Side-chain replacements in a minibinder against a DUF3052 protein

The surface that the binder covered on its target, a DUF3052 domain-containing protein from Bacillales, was built mainly from helices, with neighbouring loops and a little strand. It offered a mixed chemistry of acidic side chains, histidines, other polar groups and some exposed hydrocarbon. The binder was a helical miniprotein of 67 residues.

The target sequence, possibly one domain of a longer protein, was: MSEQDTLKKLNFKDHGQPVLVLNAPQAYAETESAFKGHIHRHPETGIQYDFVQVFGSSNDEIQVLAHTASHHLLEDGLFWLCYPKKTSKLYKGSDCSRETVAGLLSEEGFEPVRQVAIDEDWSALRFRKVDHIKKMTRSFAVTEKGKARIGELND

The starting binder was: MERDLARELRALRRGRFNRRAYRRFLRRLLRYMRRARRRGDRRREAKAYEYMEEFLEVQADAYRNHQ

Computed backbone of the complex, before any changes:
């Protein structure tokens, strides 16, 4: 499969706009070649991004980078946190999992909404502000127990 | 420890692009933040985020001059 298939998985609509990609591993360079626009490795002054991708091999690393990157994200832009798979041989010492990464932006008001595989070493988890999700969750919960259960499962 | 991070940031700001030094600073910053979290020290945790923002600005400036 191709580098374009990875960008499709990330739901990226490429109009040549700059993207923010922090801390990417060397192996990601092939996928990065598919971006039409410039790849910024740090936030540029006066630029807000509709696509932000953060890599980290530990929960603390991801959280600190993601917190900073969140200030440069356009409203409801694509926000992906990438962490090592449990099966990765290159990142065996990582403390990351879907469960731990899912909670890293809770104080900033982000919920995980979708996970994809990037390659054999990396998973990506998309985040959205709770406000963009709450309406859909509330419209499906009709009982008090169902509402409470849905809220616990989404935490 | 906090004095060391501020001093190192100032040195990085004055210096040329140096990937190894940036990596070393990031490791120190993460260690500082982990310590603050274990102690429940919210002030120092907030400081770690401030250092990260400044560090990214330092890297941005250095990358522009590296080209």
């Amino acid at each position: 499969m191709s580098e374009q298939d990875t960008l499709k998985k990330l739901n990226f609509k490429d109009h040549g706009q700059p993207v923010l990609v922090l801390n990417a591993p060397q192996a990601y360079a092939e996928t990065e070649s598919a971006f039409k626009g410039h790849i910024h490795r740090h936030p540029e002054t006066g630029i807000q991004y509709d696509f932000v991708q953060v890599f980290g091999s530990s929960n603390d690393e991801i959280q600190v980078l993601a917190h900073t990157a969140s200030h440069h994200l356009l409203e409801d832009g694509l926000f992906w946190l990438c962490y090592p798979k449990k099966t990765s041989k290159l990142y065996k010492g990582s403390d990351c999992s879907r469960e731990t990464v899912a909670g890293l932006l809770s104080e900033e008001g982000f919920e995980p909404v979708r996970q994809v595989a990037i390659d054999e070493d990396w998973s990506a988890l998309r985040f959205r502000k709770v406000d963009h999700i709450k309406k859909m969750t509330r419209s499906f919960a009709v009982t008090e127990k169902g509402k409470a259960r849905i809220g616990e499962l989404n935490d | 420890m906090e004095r060391d991070l501020a001093r190192e940031l100032r040195a990085l700001r004055r210096g040329r692009f140096n990937r190894r030094a940036y990596r070393r600073f990031l490791r120190r910053l993460l260690r500082y933040m982990r310590r603050a979290r274990r102690r429940g020290d919210r002030r120092r945790e907030a400081k770690a985020y401030e250092y990260m923002e400044e560090f990214l600005e330092v890297q941005a400036d250095a990358y522009r001059n590296h080209q």

All structures and changes in binding described here were predicted by computation, and none was measured. Each round made one replacement in the binder and compared the result with the running best. That was initially the starting design, which the model could not place on the target with confidence.

The first round tried Y63F, in the binder's third helix, and the design was about as likely to bind as before, by the model. Phenylalanine keeps tyrosine's ring and lacks its hydroxyl. Neither version had a reliable placement on the target, so there were no contacts to interpret, and the starting design remained the running best.

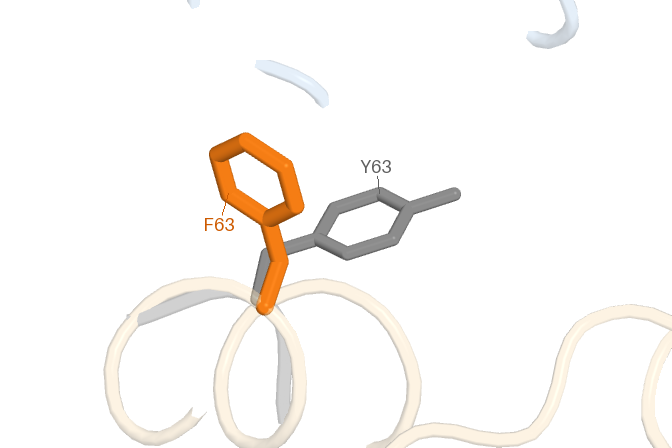
Y63F is shown with the old binder laid onto the new pose and no target residue near enough to draw; close-ups show the old side chain in gray, the new one in orange and target residues in blue. Here and below, any dashes link polar atoms that lie close in one sampled model; only those that persist from model to model count as bonds in the text.

With R34K, in the second helix, the expected strength of binding was essentially unchanged. Lysine preserves arginine's positive charge but offers fewer hydrogen-bond donors. The binder's position remained uncertain, so the round said little about which suited this site, and Arg34 stayed.

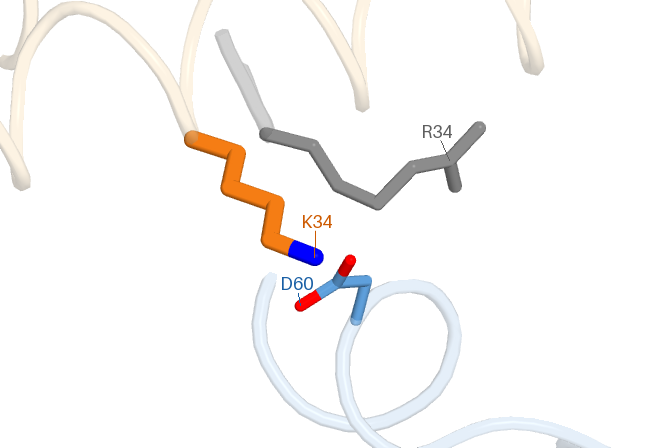
R34K is shown with the target's Asp60.

L30A, also in the second helix, gave a design that was expected to be a far stronger binder. Where the leucine version had no dependable pose, the new Ala30 rested against the target's Asp60 and Val64. Alanine favours helices and projects only a methyl group, so a reasonable inference is that leucine had been too bulky to let this helix lie close to the target. A large hydrophobic side chain helps only where there is room for it. L30A was carried forward as the running best.

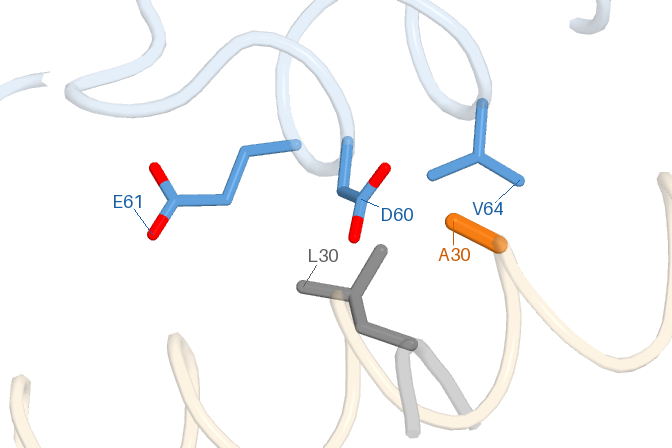
L30A is shown with the target's Asp60, Glu61 and Val64.

The next round made Q59L, in the third helix, and the model judged the design far less likely to bind. The binder's Gln59 had formed a hydrogen bond with the target's Asn23. Leucine still touched that residue but had no polar group to pair with its amide, which probably accounted for the loss. New hydrogen bonds from the binder's Arg34 and Tyr63 to the target's Gln63 and Glu32, respectively, did not compensate, and glutamine was retained.

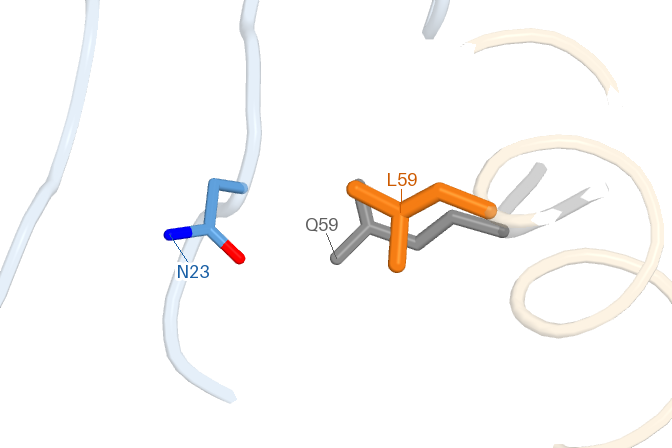
Q59L is shown with the target's Asn23.

After M52L, in the same helix, the design was expected to be a weaker binder. Both methionine and leucine lay against the target's Val64, Leu65 and Thr68, but hydrogen bonds from the binder's Tyr49 to the target's His71, and from its Glu53 to the target's His72, disappeared. Leucine is branched and less flexible than methionine, and may have fitted the same space less comfortably, disturbing its neighbours. The replacement was dropped.

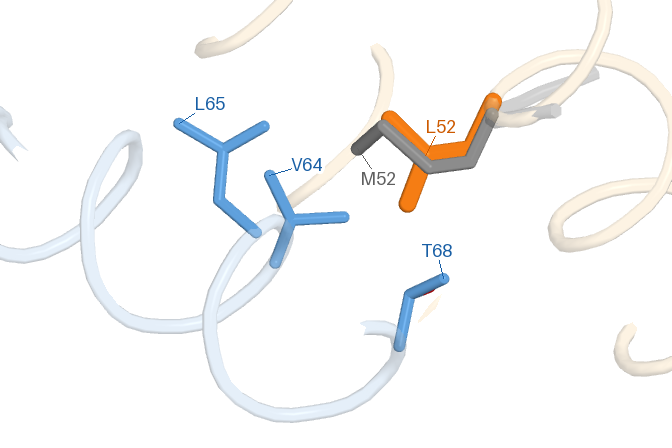
M52L is shown with the target's Val64, Leu65 and Thr68.

R27Y, in the second helix, left the design less likely to bind, by the model. The binder's Arg27 had made a salt bridge with the target's Glu61, whereas tyrosine only grazed the target's Asp60. A neutral ring was presumably a poor substitute for a positive charge beside these acids. Elsewhere, the binder's Tyr49 moved its hydrogen bond from the target's His71 to His72, and its Ala60 met the target's His42. The running best kept arginine.

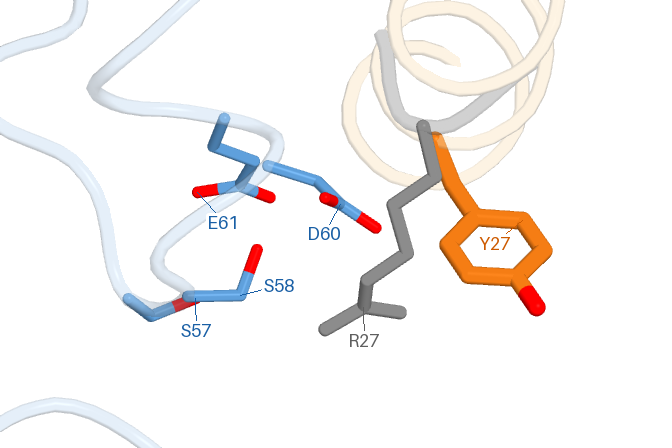
R27Y is shown with the target's Ser57, Ser58, Asp60 and Glu61.

The following round tried M52S, and the result was expected to be a stronger binder. Methionine's contacts with the target's Val64, Leu65 and Thr68 gave way to a hydrogen bond from serine to Thr68. The binder's second helix also gained contacts: Leu26 met the target's Val64, Met33 met its Gln63, and Arg31 formed a salt bridge with its Asp60. The binder's Arg37 lost a salt bridge to the target's Glu107, and its Tyr49 lost the hydrogen bond to His71.

Taken with the leucine result, this suggested that position 52 suited a small polar residue better than a bulky hydrophobic one, perhaps because the helices could then settle closer. Size and hydrogen bonding changed together, so their contributions could not be separated. The running best now carried L30A and M52S.

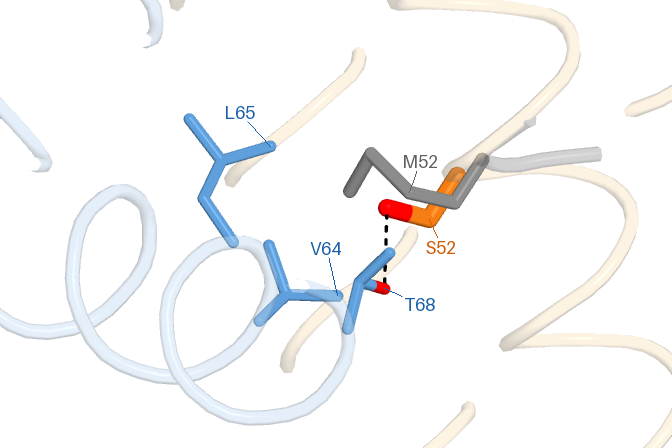
M52S is shown with the target's Val64, Leu65 and Thr68.

Q59L was then tried on this new background, where the design was less likely to bind, by the model. Leucine again turned the hydrogen bond with the target's Asn23 into a nonpolar contact, and the binder's Arg19 lost its hydrogen bond to the backbone of the target's Ala24. The binder's Leu56 and Tyr63 gained contacts with the target's Pro43 and Glu32, respectively, to no net benefit. A setback in both backgrounds strengthened the case for a polar partner at Asn23, and Gln59 stayed.

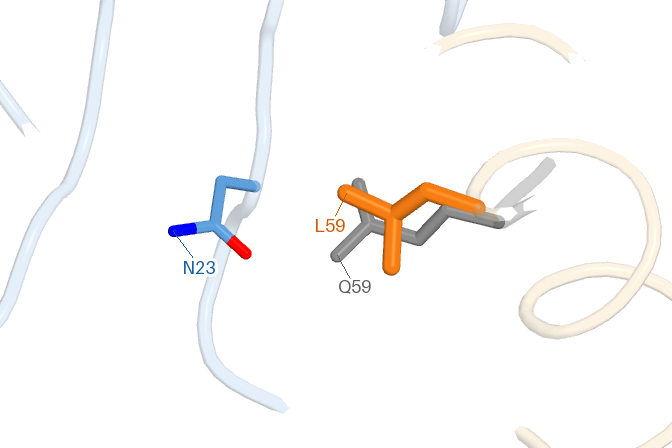
Q59L, made in the Ser52 design, is shown with the target's Asn23.

L56A, in the third helix, produced what was expected to be a far weaker binder. The binder's Leu56 had nestled against the target's Leu22, His42 and Leu65, while alanine only brushed Arg41, His42 and Pro43. The binder's Leu26 also lost touch with the target's Leu65, its Ala30 with Val64, and its Arg19 with the backbone of Ala24. Leu56 therefore seemed to be a hydrophobic anchor that helped seat both helices, and it was kept. The same exchange that helped at position 30 here appeared to leave useful space unfilled.

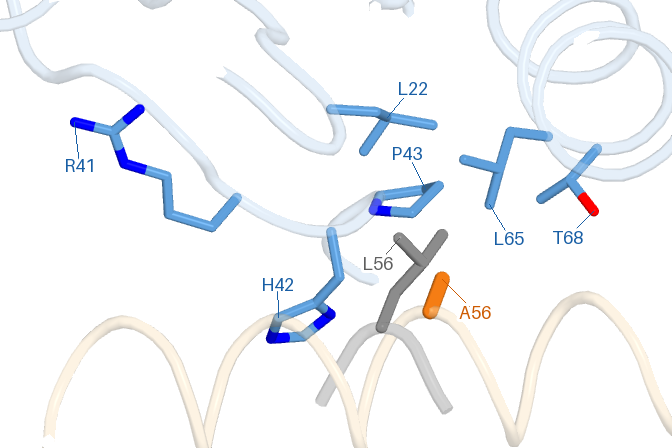
L56A is shown with the target's Leu22, Arg41, His42, Pro43, Leu65 and Thr68.

By the model, Y49L, in the third helix, left the design about equally likely to bind. The binder's Tyr49 had lain against the target's Thr68 and His71 and hydrogen-bonded to His72. Leucine preserved the packing without the hydrogen bond. The binder's Ser52 gained packing against Thr68, while its Arg31 lost the salt bridge to the target's Asp60. The tyrosine hydroxyl looked dispensable, but with no gain the running best stood.

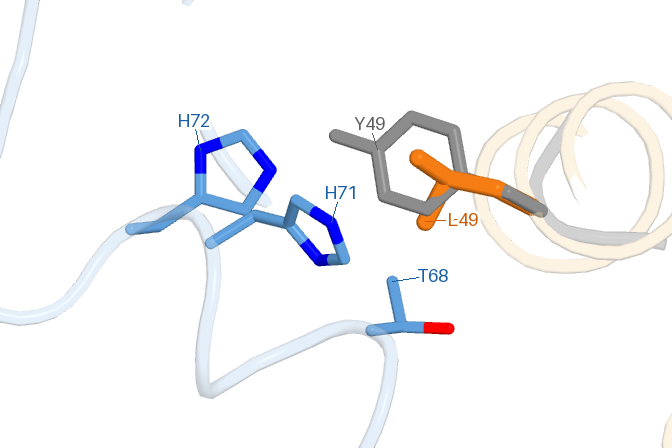
Y49L is shown with the target's Thr68, His71 and His72.

R42E, also in the third helix, was expected to give neither a stronger nor a weaker binder. It reversed a charge, but neither side chain made lasting contact with the target, which probably explained the indifference. It was not adopted.

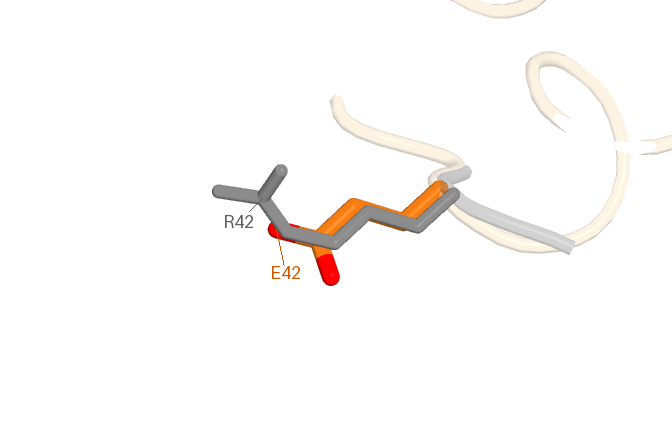
R42E is shown with no target residue near enough to draw.

The round that made E53A left the modelled likelihood of binding much the same. The binder's Glu53 had touched the target's Thr68 and hydrogen-bonded to His72, and alanine made no persistent contact. The salt bridge from the binder's Arg31 to the target's Asp60 also went. Polar interactions exposed to water often contribute little, because water can replace them, and that may have applied here. Glu53 remained.

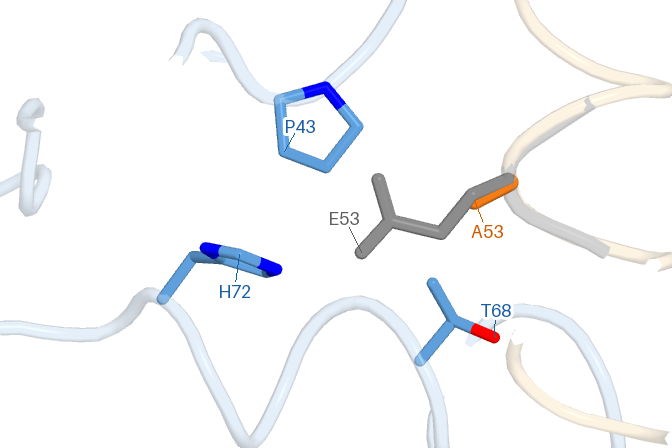
E53A is shown with the target's Pro43, Thr68 and His72.

With D4R, in the first helix, the design was expected to be a comparable binder. Neither aspartate nor arginine engaged the target consistently, so added positive charge apparently brought nothing at this position. The running best was unchanged.

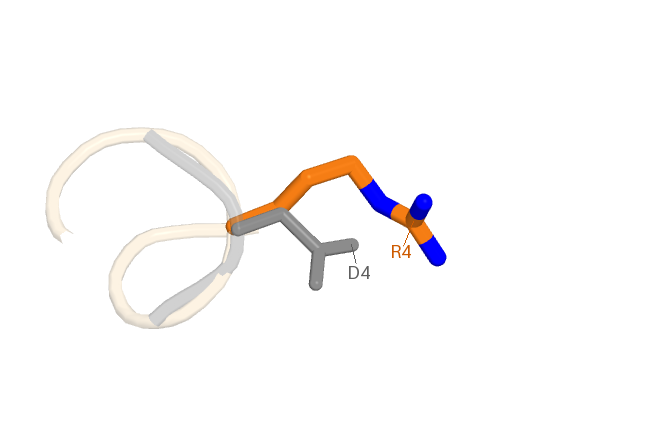
D4R is shown with no target residue near enough to draw.

Y49A was about as likely to bind as the running best, by the model. Tyrosine's packing and hydrogen bond were reduced to glancing contacts with the target's His67, Thr68 and His71. The binder's Ser52 gained packing against Thr68, while its Arg19 and Arg31 lost their links to the target's Ala24 and Asp60. Even the bulk at position 49 thus seemed unnecessary, although tyrosine was left in place.

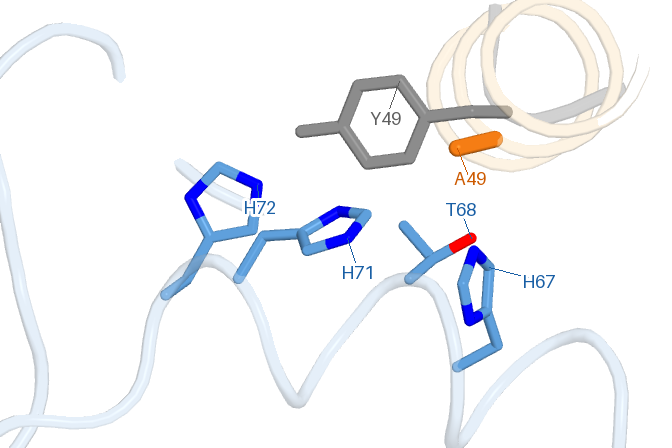
Y49A is shown with the target's His67, Thr68, His71 and His72.

Next came L26F, in the second helix, and this design was expected to be a far weaker binder. Phenylalanine touched the same target residues as leucine, namely Glu61, Val64 and Leu65. Nearby, however, the binder's Arg19, Arg23 and Arg27 lost their respective contacts with the target's Ala24, Glu61 and Asp60. The larger, rigid ring may have pushed this stretch of helix away. New contacts from the binder's Leu56 to the target's Pro43, and from its Tyr63 to the target's Arg41, did not offset this, and Leu26 was retained.

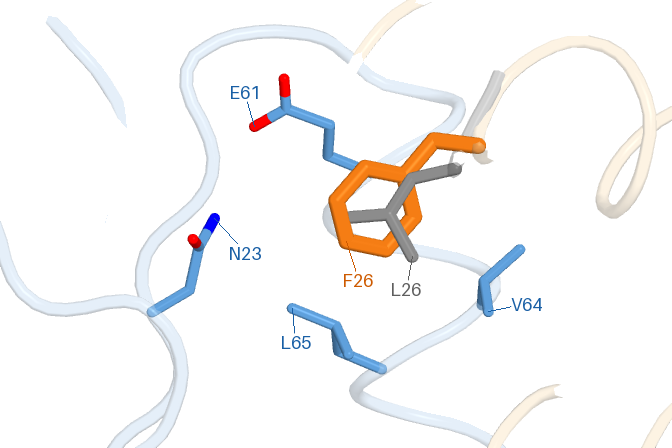
L26F is shown with the target's Asn23, Glu61, Val64 and Leu65.

E57D, in the third helix, made the design no more or less likely to bind in the model. Aspartate kept the negative charge on a shorter side chain, and only skimmed the target's His42, against which glutamate had rested. That contact appeared to matter little, and the replacement was not taken up.

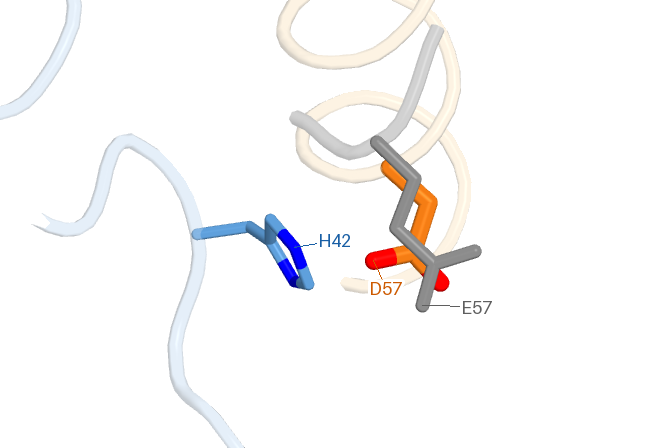
E57D is shown with the target's His42.

Y49T was expected to give a binder of similar strength. Threonine kept the contact with the target's Thr68 and hydrogen-bonded to His67, giving up tyrosine's contacts with His71 and His72. The binder's Ser52 again gained packing against Thr68. Aromatic, aliphatic, tiny and polar side chains had now all fared alike at position 49, and the running best kept tyrosine.

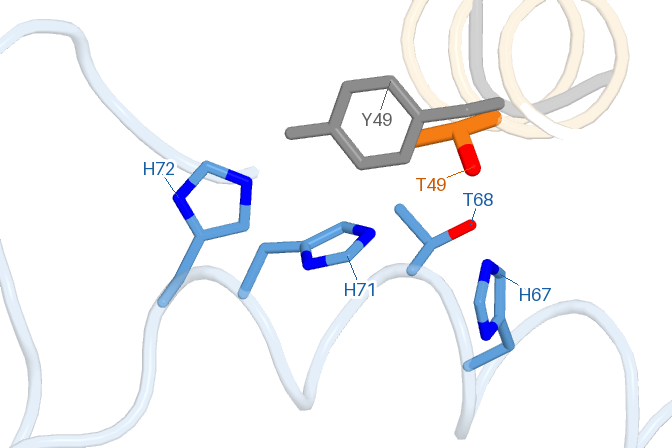
Y49T is shown with the target's His67, Thr68, His71 and His72.

After R23G, in the second helix, the design was roughly as likely to bind, by the model. The binder's Arg23 had leaned on the target's Glu61 without forming a salt bridge, and glycine scarcely reached it. That contact seemed to add little, since even a residue that usually destabilises helices was tolerated. The replacement was not carried forward.

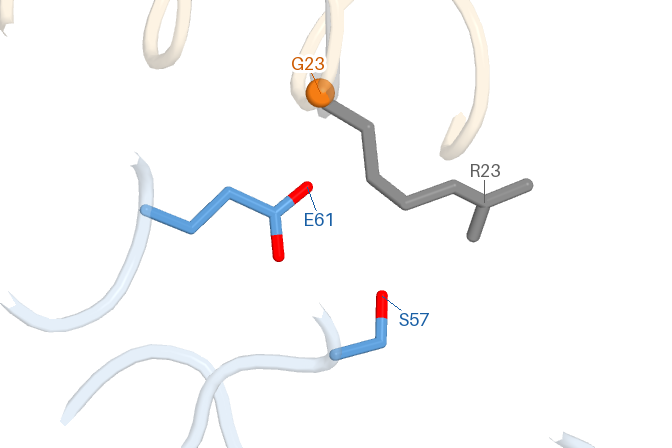
R23G is shown with the target's Ser57 and Glu61.

The best design overall carried L30A and M52S. It had a confidently modelled interface and was expected to be a far stronger binder than the starting design.

Its sequence was: MERDLARELRALRRGRFNRRAYRRFLRRLARYMRRARRRGDRRREAKAYEYSEEFLEVQADAYRNHQ

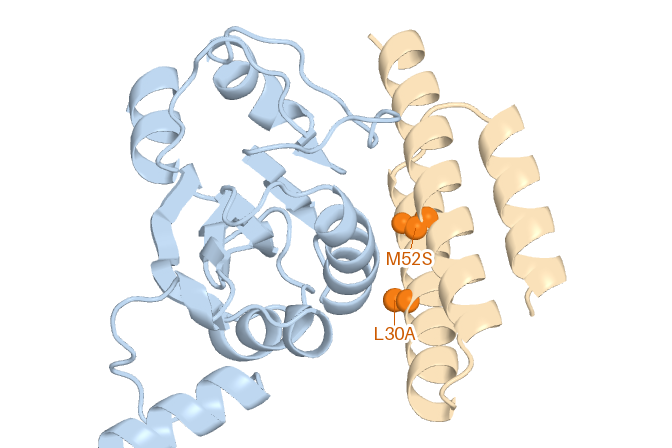
The whole final complex is shown with the target in pale blue, the binder in pale orange and the side chains that differ from the start as orange spheres.

The predictions favoured a closely fitted centre, with the binder's second and third helices covering the target's Val64, Leu65 and Leu22. This called for leucine at binder positions 26 and 56, small alanine at 30, and small polar serine at 52, facing the target's Thr68. Around that centre they favoured glutamine at 59, paired with the target's Asn23, and arginine at 27, beside its Asp60 and Glu61. The binder's Arg31 and Arg34 also formed salt bridges with Asp60, and its Arg37 with the target's Glu108, although their individual value was not established. Binder positions 4, 23, 42, 49, 53 and 57 tolerated the replacements tried. The predictions argued against bulk at 30 and 52, an aromatic ring at 26, shrinking the anchor at 56, and hydrophobic substitutes for the charge at 27 or the amide at 59.